Single-residue swaps in a nanobody designed against a DUF551 domain-containing protein

The target was a DUF551 domain-containing protein from Aggregatibacter actinomycetemcomitans.

Target sequence: MAKNNGWIKCSDRLPENWSEVLFAIKTSESESGWLIRTGSYFDDGLEFCSFDGVQFEGVTHWKPLPKPPIDYLL

Starting nanobody, numbered sequentially along the chain: EVQLVESGGGLVQPGRSLTLSCAASGSSISGLIMGWYRQAPGKQRELVAAIPRRSTKYADSVKGRFTISRDNAKNSIYLQMNSLRPEDTALYYCARILSFVYGLIYWGQGTQVTVSS

Here is the predicted structure of the unmutated complex.
């Protein structure tokens, strides 16, 4: 059972270079208070980028990407 | 909707150099993860080099010999291949890489590199 729903604080530990992750930014623009995106982490700029190449600042939490589903029809 | 066109392949002798080019069209590649893959006869396509914003990633077999670069003004990436060996013979593909983990990769048509005496 993962503490904090599996979210890891950036202040505790950053992802490995080139890791693909979910990442979270505190925001007043959503009812949950969070903006969540999928993308990659790069350690040479300490930066999180969505898969479409947009850099995000203010990321405070991350977690590993989920594995794809394995229950296919046919 | 990015379209990728590779060029610069050819027949070269071992120890020589080639530069591959990849021109992208349809949208800007600025800030995108781009790369080069190759597929030798009878083998699976393998990553050769990737370039995100700043840092690069290379296959161990080409480290120190190959250099990937990006020119955003020309919407292009390049692969400089030095000290070529017969085992570098392959069809080389330019790629737009969305996700390695999910295998979301878009390729061009490929350019052939043949290294032979």
């Amino acid at each position: 059972m993962a503490k904090n729903n599996g979210w890891i604080k950036c202040s505790d530990r950053l992802p490995e270079n080139w890791s693909e992750v979910l990442f979270a930014i505190k925001t007043s623009e959503s009812e949950s208070g969070w903006l969540i995106r999928t993308g990659s982490y790069f350690d040479d700029g300490l930066e999180f980028c969505s898969f479409d190449g947009v850099q995000f600042e203010g990321v405070t939490h991350w977690k590993p990407l989920p594995k794809p589903p394995i229950d296919y029809l046919l | 909707e990015v379209q990728l066109v590779e060029s610069g392949g050819g027949l070269v002798q071992p120890g020589r150099s080639l530069t591959l080019s990849c021109a992208a069209s349809g949208s800007s590649i600025s800030g995108l993860i781009m790369g080069w893959y190759r597929q030798a006869p009878g083998k699976q396509r393998e990553l050769v080099a990737a370039i995100p914003r700043r840092s690069t990633k290379y296959a161990d077999s080409v480290k120190g010999r190959f250099t990937i670069s990006r020119d955003n003004a020309k919407n292009s990436i390049y692969l400089q291949m030095n000290s070529l060996r017969p085992e570098d013979t392959a069809l080389y593909y330019c790629a737009r890489i969305l996700s390695f983990v999910y295998g979301l990769i878009y390729w061009g048509q490929g350019t052939q590199v043949t290294v032979s005496s």

All structures and binding effects reported here were predicted by computation, and none was measured in a laboratory.

Introducing S99F into the binder's CDR3 loop lowered its predicted affinity for the target. Ser99 had hydrogen-bonded to target Glu20 and rested against Phe51, whereas the variant could not be placed reliably. Phenylalanine lacks the hydroxyl and may have been too bulky. The starting design remained the current lead.

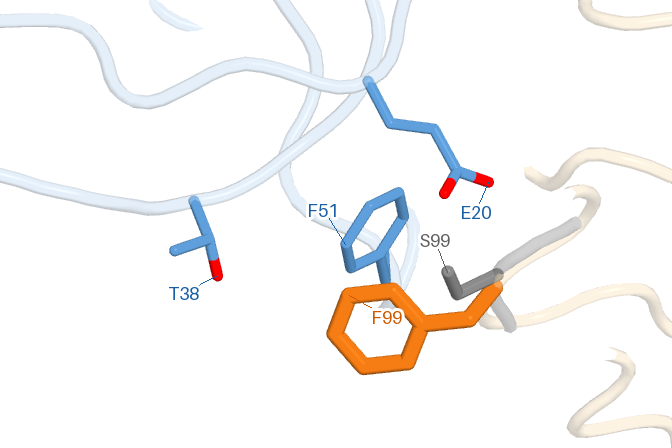
S99F beside target Glu20, Thr38 and Phe51, with the old side chain gray, the new one orange and target residues blue. Here and below, any dashes link polar atoms that lie close in one sampled model; some don't hold up in repeat predictions, and the text doesn't count them.

The R53I variant's predicted affinity sank below that of the current lead. Binder Arg53, in CDR2, had formed a salt bridge with target Glu47. The variant had no dependable binding geometry, but a nonpolar side chain would plausibly make a poor neighbor for that carboxylate.

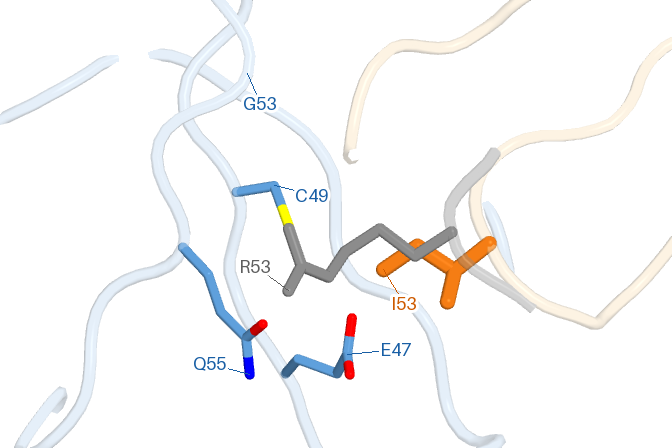
R53I with target Glu47, Cys49, Gly53 and Gln55.

A polar swap at the same binder position, R53N, left predicted binding about as it was. Asn53 gave up the salt bridge to target Glu47 and only grazed Leu46. The charge pair therefore seemed dispensable with an amide in its place, although Arg53 was retained.

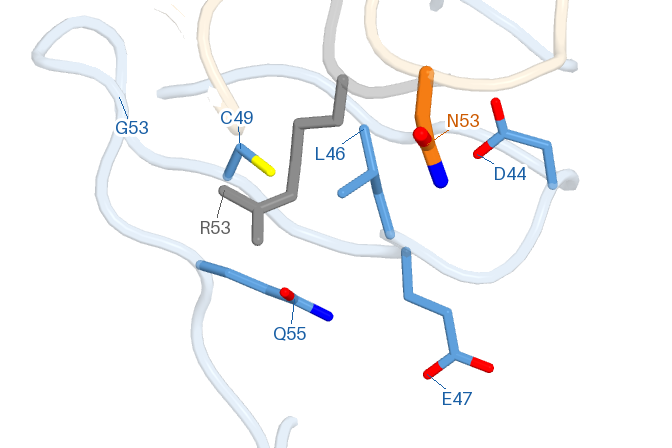
R53N among target residues including Leu46, Glu47 and Gln55.

What L98Y in CDR3 produced was essentially unaltered binding in the model. Binder Leu98 had only brushed target Phe51, and tyrosine did the same. The added ring apparently found no useful stacking, and the swap was not kept.

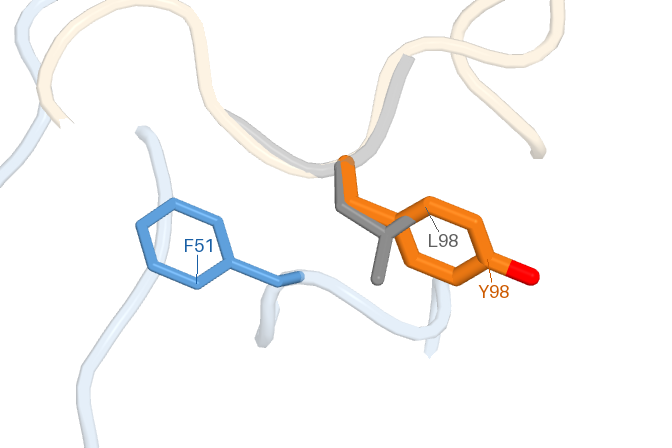
L98Y next to target Phe51.

Introducing R54K into the binder's CDR2 kept its predicted affinity roughly level. Arg54 had lain against target Asp44 and hydrogen-bonded to its backbone. Lysine preserved the positive charge near this acidic residue, which may have sufficed, but its placement was uncertain. The current lead stood.

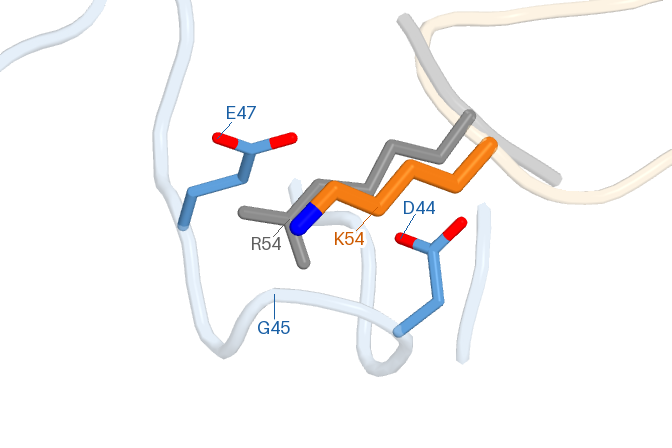
R54K with target Asp44, Gly45 and Glu47.

The R96S variant's computed affinity fell below that of the current lead. Binder Arg96, in CDR3, had donated a hydrogen bond to the backbone of target Phe51. Serine was probably too short to reach it, though no trustworthy structure of the variant emerged to confirm this.

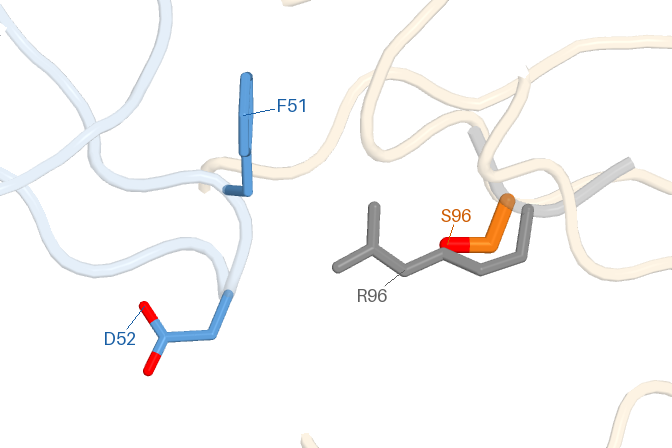
R96S near target Phe51 and Asp52.

An aromatic-to-basic swap in the binder's CDR3, Y102R, weakened predicted binding. Tyr102 had nestled against target Leu65 and Pro68 while hydrogen-bonding to the Pro66 backbone. The variant's binding mode was unresolved, but a flexible, charged chain presumably suited this nonpolar patch less well than a ring.

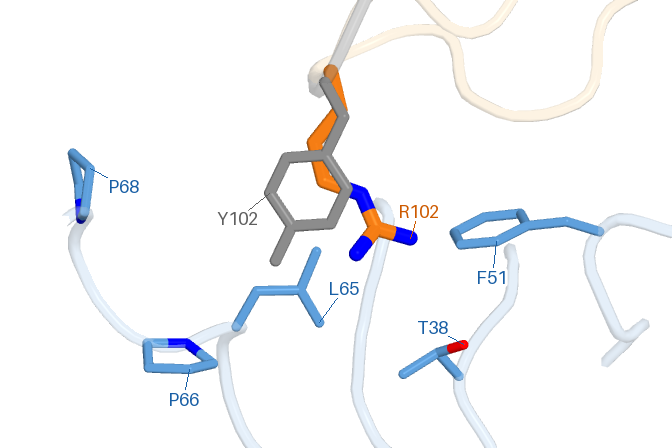
Y102R with target residues including Leu65, Pro66 and Pro68.

What L98V produced was tighter predicted binding. Where binder Leu98 had made only glancing contact with target Phe51, Val98 packed against the ring. Its compact, beta-branched shape may have fitted close to the loop backbone better than the longer leucine or tyrosine. This variant became the current lead.

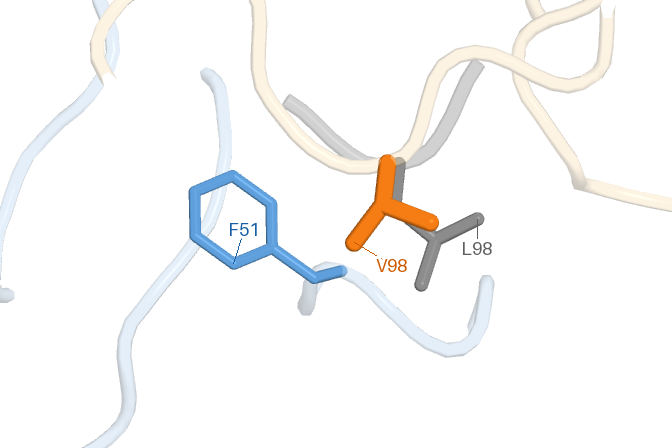
L98V next to target Phe51.

Introducing S55N into the binder's CDR2 left its modelled affinity about the same. Asn55 preserved serine's main-chain hydrogen bond to target Asp44, and added a hydrogen bond to Asn17 and packing against Trp18 and Asp44. These contacts brought no evident benefit, and Ser55 stayed.

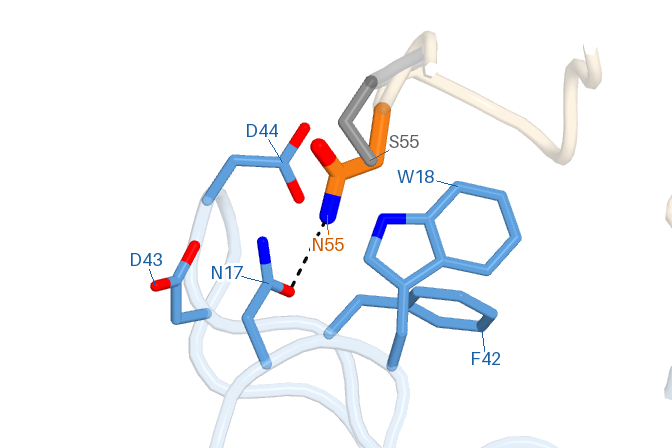
S55N among target Asn17, Trp18, Phe42, Asp43 and Asp44.

The G31T variant's predicted affinity dropped below that of the current lead. Binder Gly31, in CDR1, had scarcely reached target Gly53, whereas threonine hydrogen-bonded to that residue's backbone. The contacts did not explain the loss. One possibility was that the loop needed the conformational freedom of glycine.

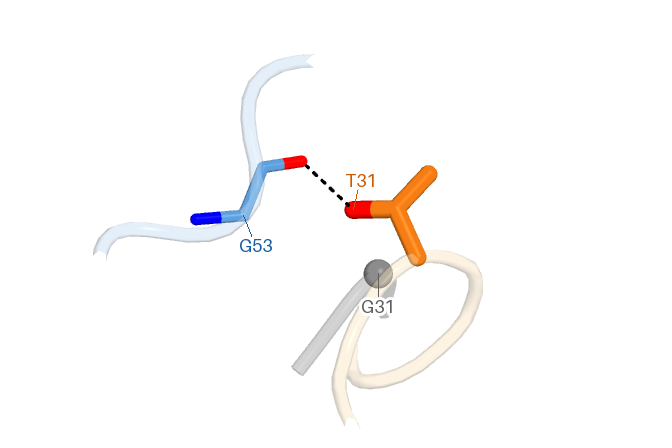
G31T beside target Gly53.

The CDR3 swap Y102R, now made in the binder carrying Val98, greatly weakened predicted binding. Tyrosine had again covered target Leu65 and Pro68 and bonded to the Pro66 backbone, and the arginine variant again lacked a reliable placement. The packing gained at position 98 apparently could not compensate.

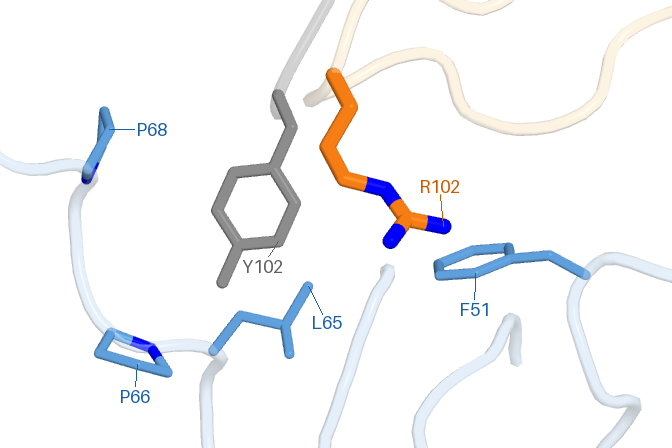
Y102R with target Phe51, Leu65, Pro66 and Pro68.

What R53S produced was weaker computed binding. In the current lead, binder Arg53 both paired with target Glu47 and hydrogen-bonded to Gln55, while serine's contacts could not be established. Since asparagine had been tolerated earlier, lost charge alone seemed an insufficient explanation. The site may have favored a polar group with more reach than serine offered.

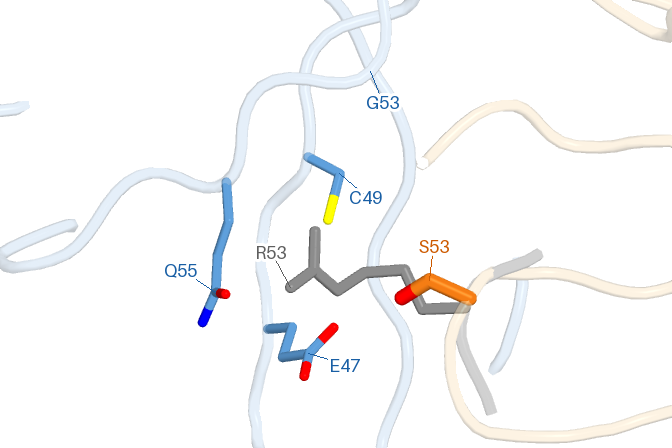
R53S, overlaid on the earlier design's pose, with target Glu47, Cys49, Gly53 and Gln55.

Introducing V101L into the binder's CDR3 raised its predicted affinity. The main-chain hydrogen bond to target Glu20 persisted, while the packing shifted from target Glu20 and Leu65 to Leu65, Lys67 and Pro68. The longer side chain probably covered more of the nonpolar patch also used by binder Tyr102. The swap joined L98V in the current lead.

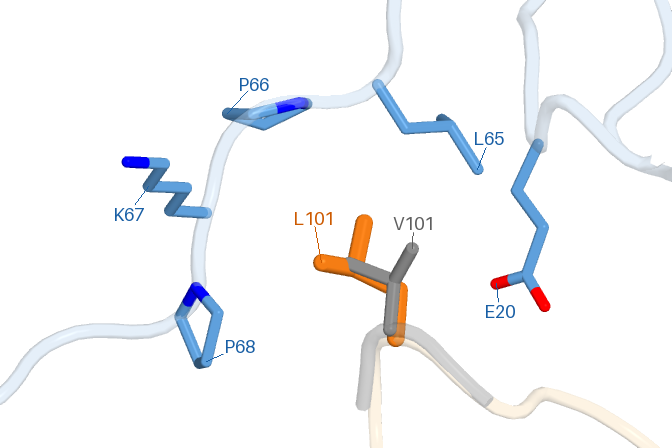
V101L with target Glu20, Leu65, Pro66, Lys67 and Pro68.

The S55N variant's predicted affinity, on this new background, stayed level with that of the current lead. Binder Asn55 still lay against target Asp44 but traded serine's main-chain hydrogen bond to it for a hydrogen bond to Asp43. The exchange appeared roughly even and was not adopted.

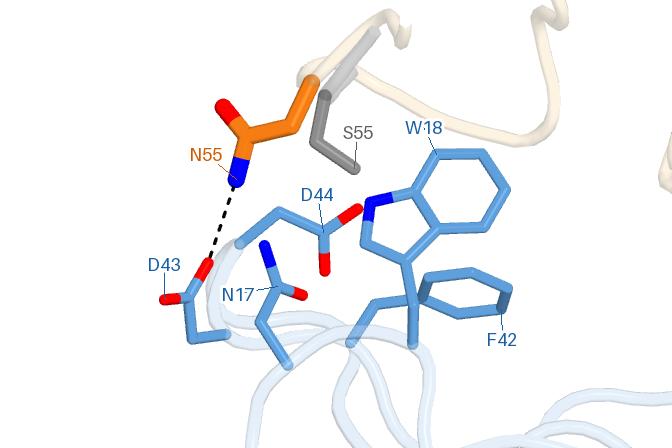
S55N with target residues including Trp18, Asp43 and Asp44.

A basic-to-aromatic swap in the binder's CDR2, K57Y, left modelled binding much as it was. Tyrosine leaned on target Trp18 as lysine had. Elsewhere, binder Ile33 gained contact with target Trp18, and binder Arg53 with target Phe42 and Cys49. However, Arg53 lost its hydrogen bond to target Gln55, and binder Ser55 its packing against target Asp44. These changes may have cancelled out, and Lys57 was kept.

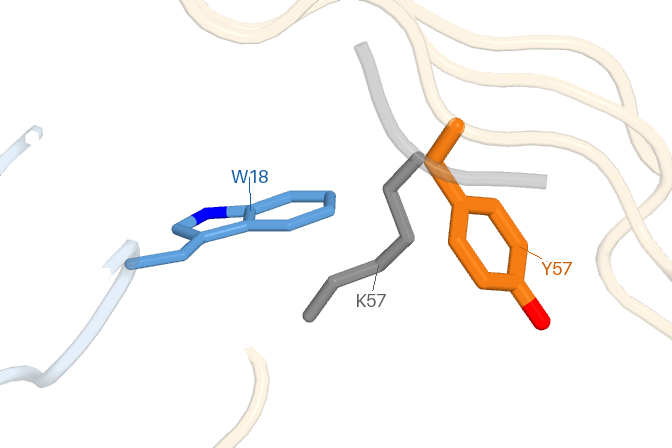
K57Y beside target Trp18.

What S99N produced was much weaker predicted binding. Binder Ser99 had bonded to target Glu20 while sitting against Phe51, and the variant yielded no credible bound arrangement. Asparagine can also form hydrogen bonds, so this result, together with S99F, suggested that serine's small size and hydroxyl geometry mattered more than polarity alone.

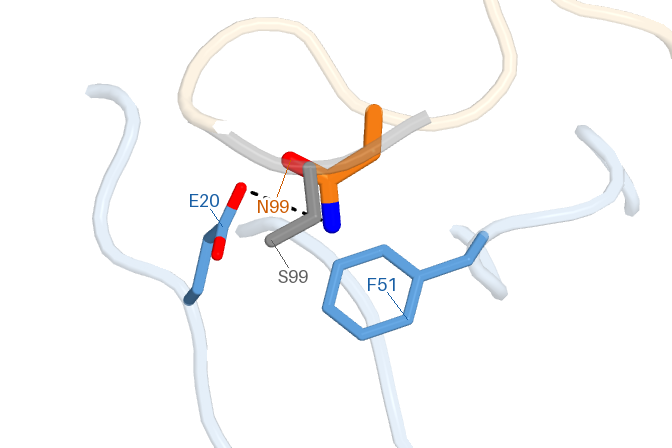
S99N with target Glu20 and Phe51.

Introducing Y102H into the binder sharply lowered its predicted affinity. Tyrosine's contacts with target Leu65, Pro68 and the Pro66 backbone gave way to an uncertain binding mode. Although aromatic, histidine is shorter and more polar, and it probably could not both cover the patch and reach the backbone.

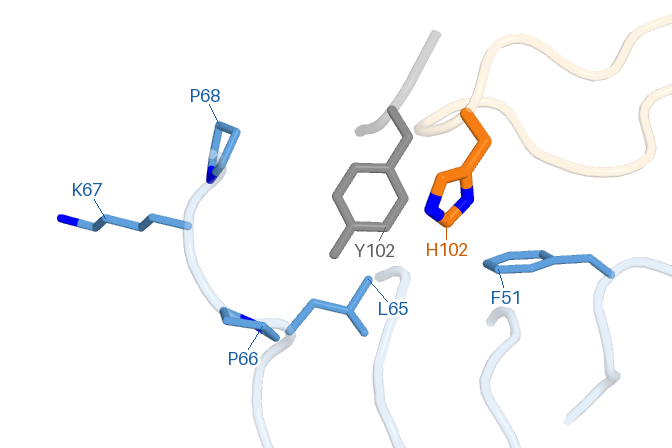
Y102H among target Phe51, Leu65, Pro66, Lys67 and Pro68.

The P52A variant's predicted affinity rose far above that of the current lead. Binder Ala52, in CDR2, sat against target Trp18 and Phe42 just as proline had, so the contact changes lay elsewhere. Binder Ile33 gained packing against target Trp18, and binder Arg54 against target Asp44 and Glu47. Binder Arg53 lost its hydrogen bond to target Gln55, and binder Ser55 its packing against target Asp44. Removing the proline ring may have let the loop settle more favorably, although several of these shifts had accompanied K57Y without benefit. The swap was carried into the current lead.

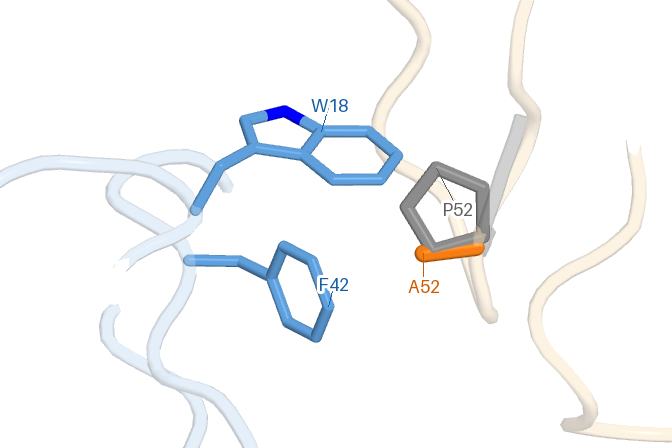
P52A beside target Trp18 and Phe42.

An acidic swap in the binder's CDR3, Y102E, weakened predicted binding. Tyrosine had engaged target Leu65, Pro66 and Pro68, but glutamate made no persistent contact, and neighboring binder Leu101 also lost its hold on Leu65. A carboxylate cannot donate a hydrogen bond to a backbone carbonyl and was probably ill suited to this nonpolar surface. Tyr102 was retained.

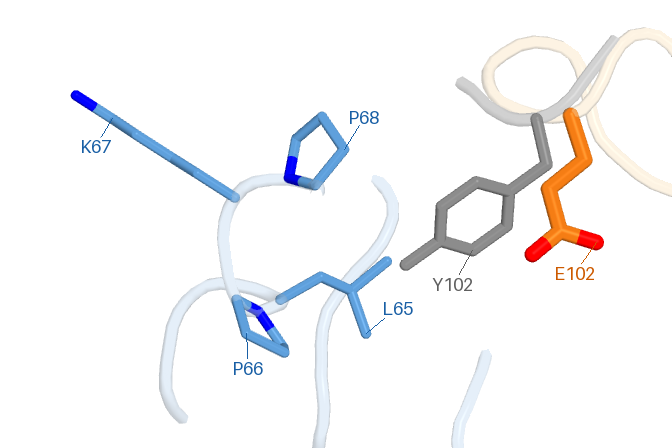
Y102E with target Leu65, Pro66, Lys67 and Pro68.

The best design overall combined L98V, V101L and P52A. It was predicted to bind far better than the starting nanobody, and its interface was modelled with confidence.

Final sequence: EVQLVESGGGLVQPGRSLTLSCAASGSSISGLIMGWYRQAPGKQRELVAAIARRSTKYADSVKGRFTISRDNAKNSIYLQMNSLRPEDTALYYCARIVSFLYGLIYWGQGTQVTVSS

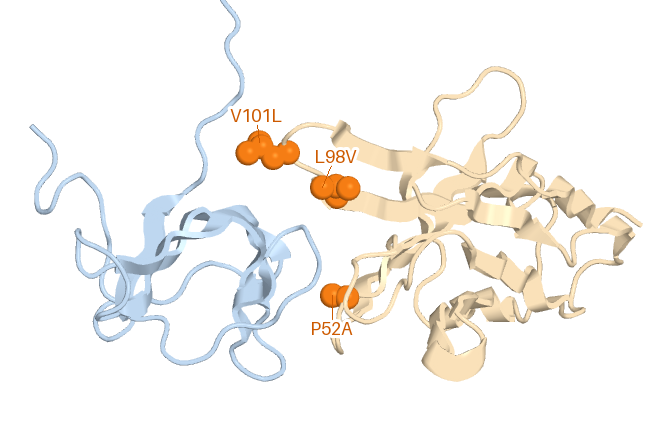
The whole final complex, with the target pale blue, the binder pale orange and the side chains that differ from the start as orange spheres.

Taken together, the predictions favored a binder whose CDR3 combined precise hydrogen bonds with well-fitted nonpolar side chains. They preferred a small hydroxyl at position 99 for target Glu20, which also bonded to the main chain of binder Phe100 and Leu101. Target Phe51 was best served by a long hydrogen-bond donor, binder Arg96, at its backbone and by compact Val98 alongside. The target patch around Leu65 and Pro68 favored leucine at binder position 101 and tyrosine at 102.

In CDR2, the predictions favored small alanine over proline at position 52, facing target Trp18 and Phe42 together with Ile33 of the binder's CDR1. Binder Arg53 and Arg54 both formed salt bridges with target Glu47 in the final model, though asparagine at 53 and lysine at 54 had been tolerated earlier, as had asparagine at 55 and tyrosine at 57. The changes to avoid were larger residues at 99, charged residues or histidine at 102, serine at 96, isoleucine or serine at 53, and threonine in place of Gly31. An added hydrogen bond or a bigger side chain was not in itself enough to improve predicted binding.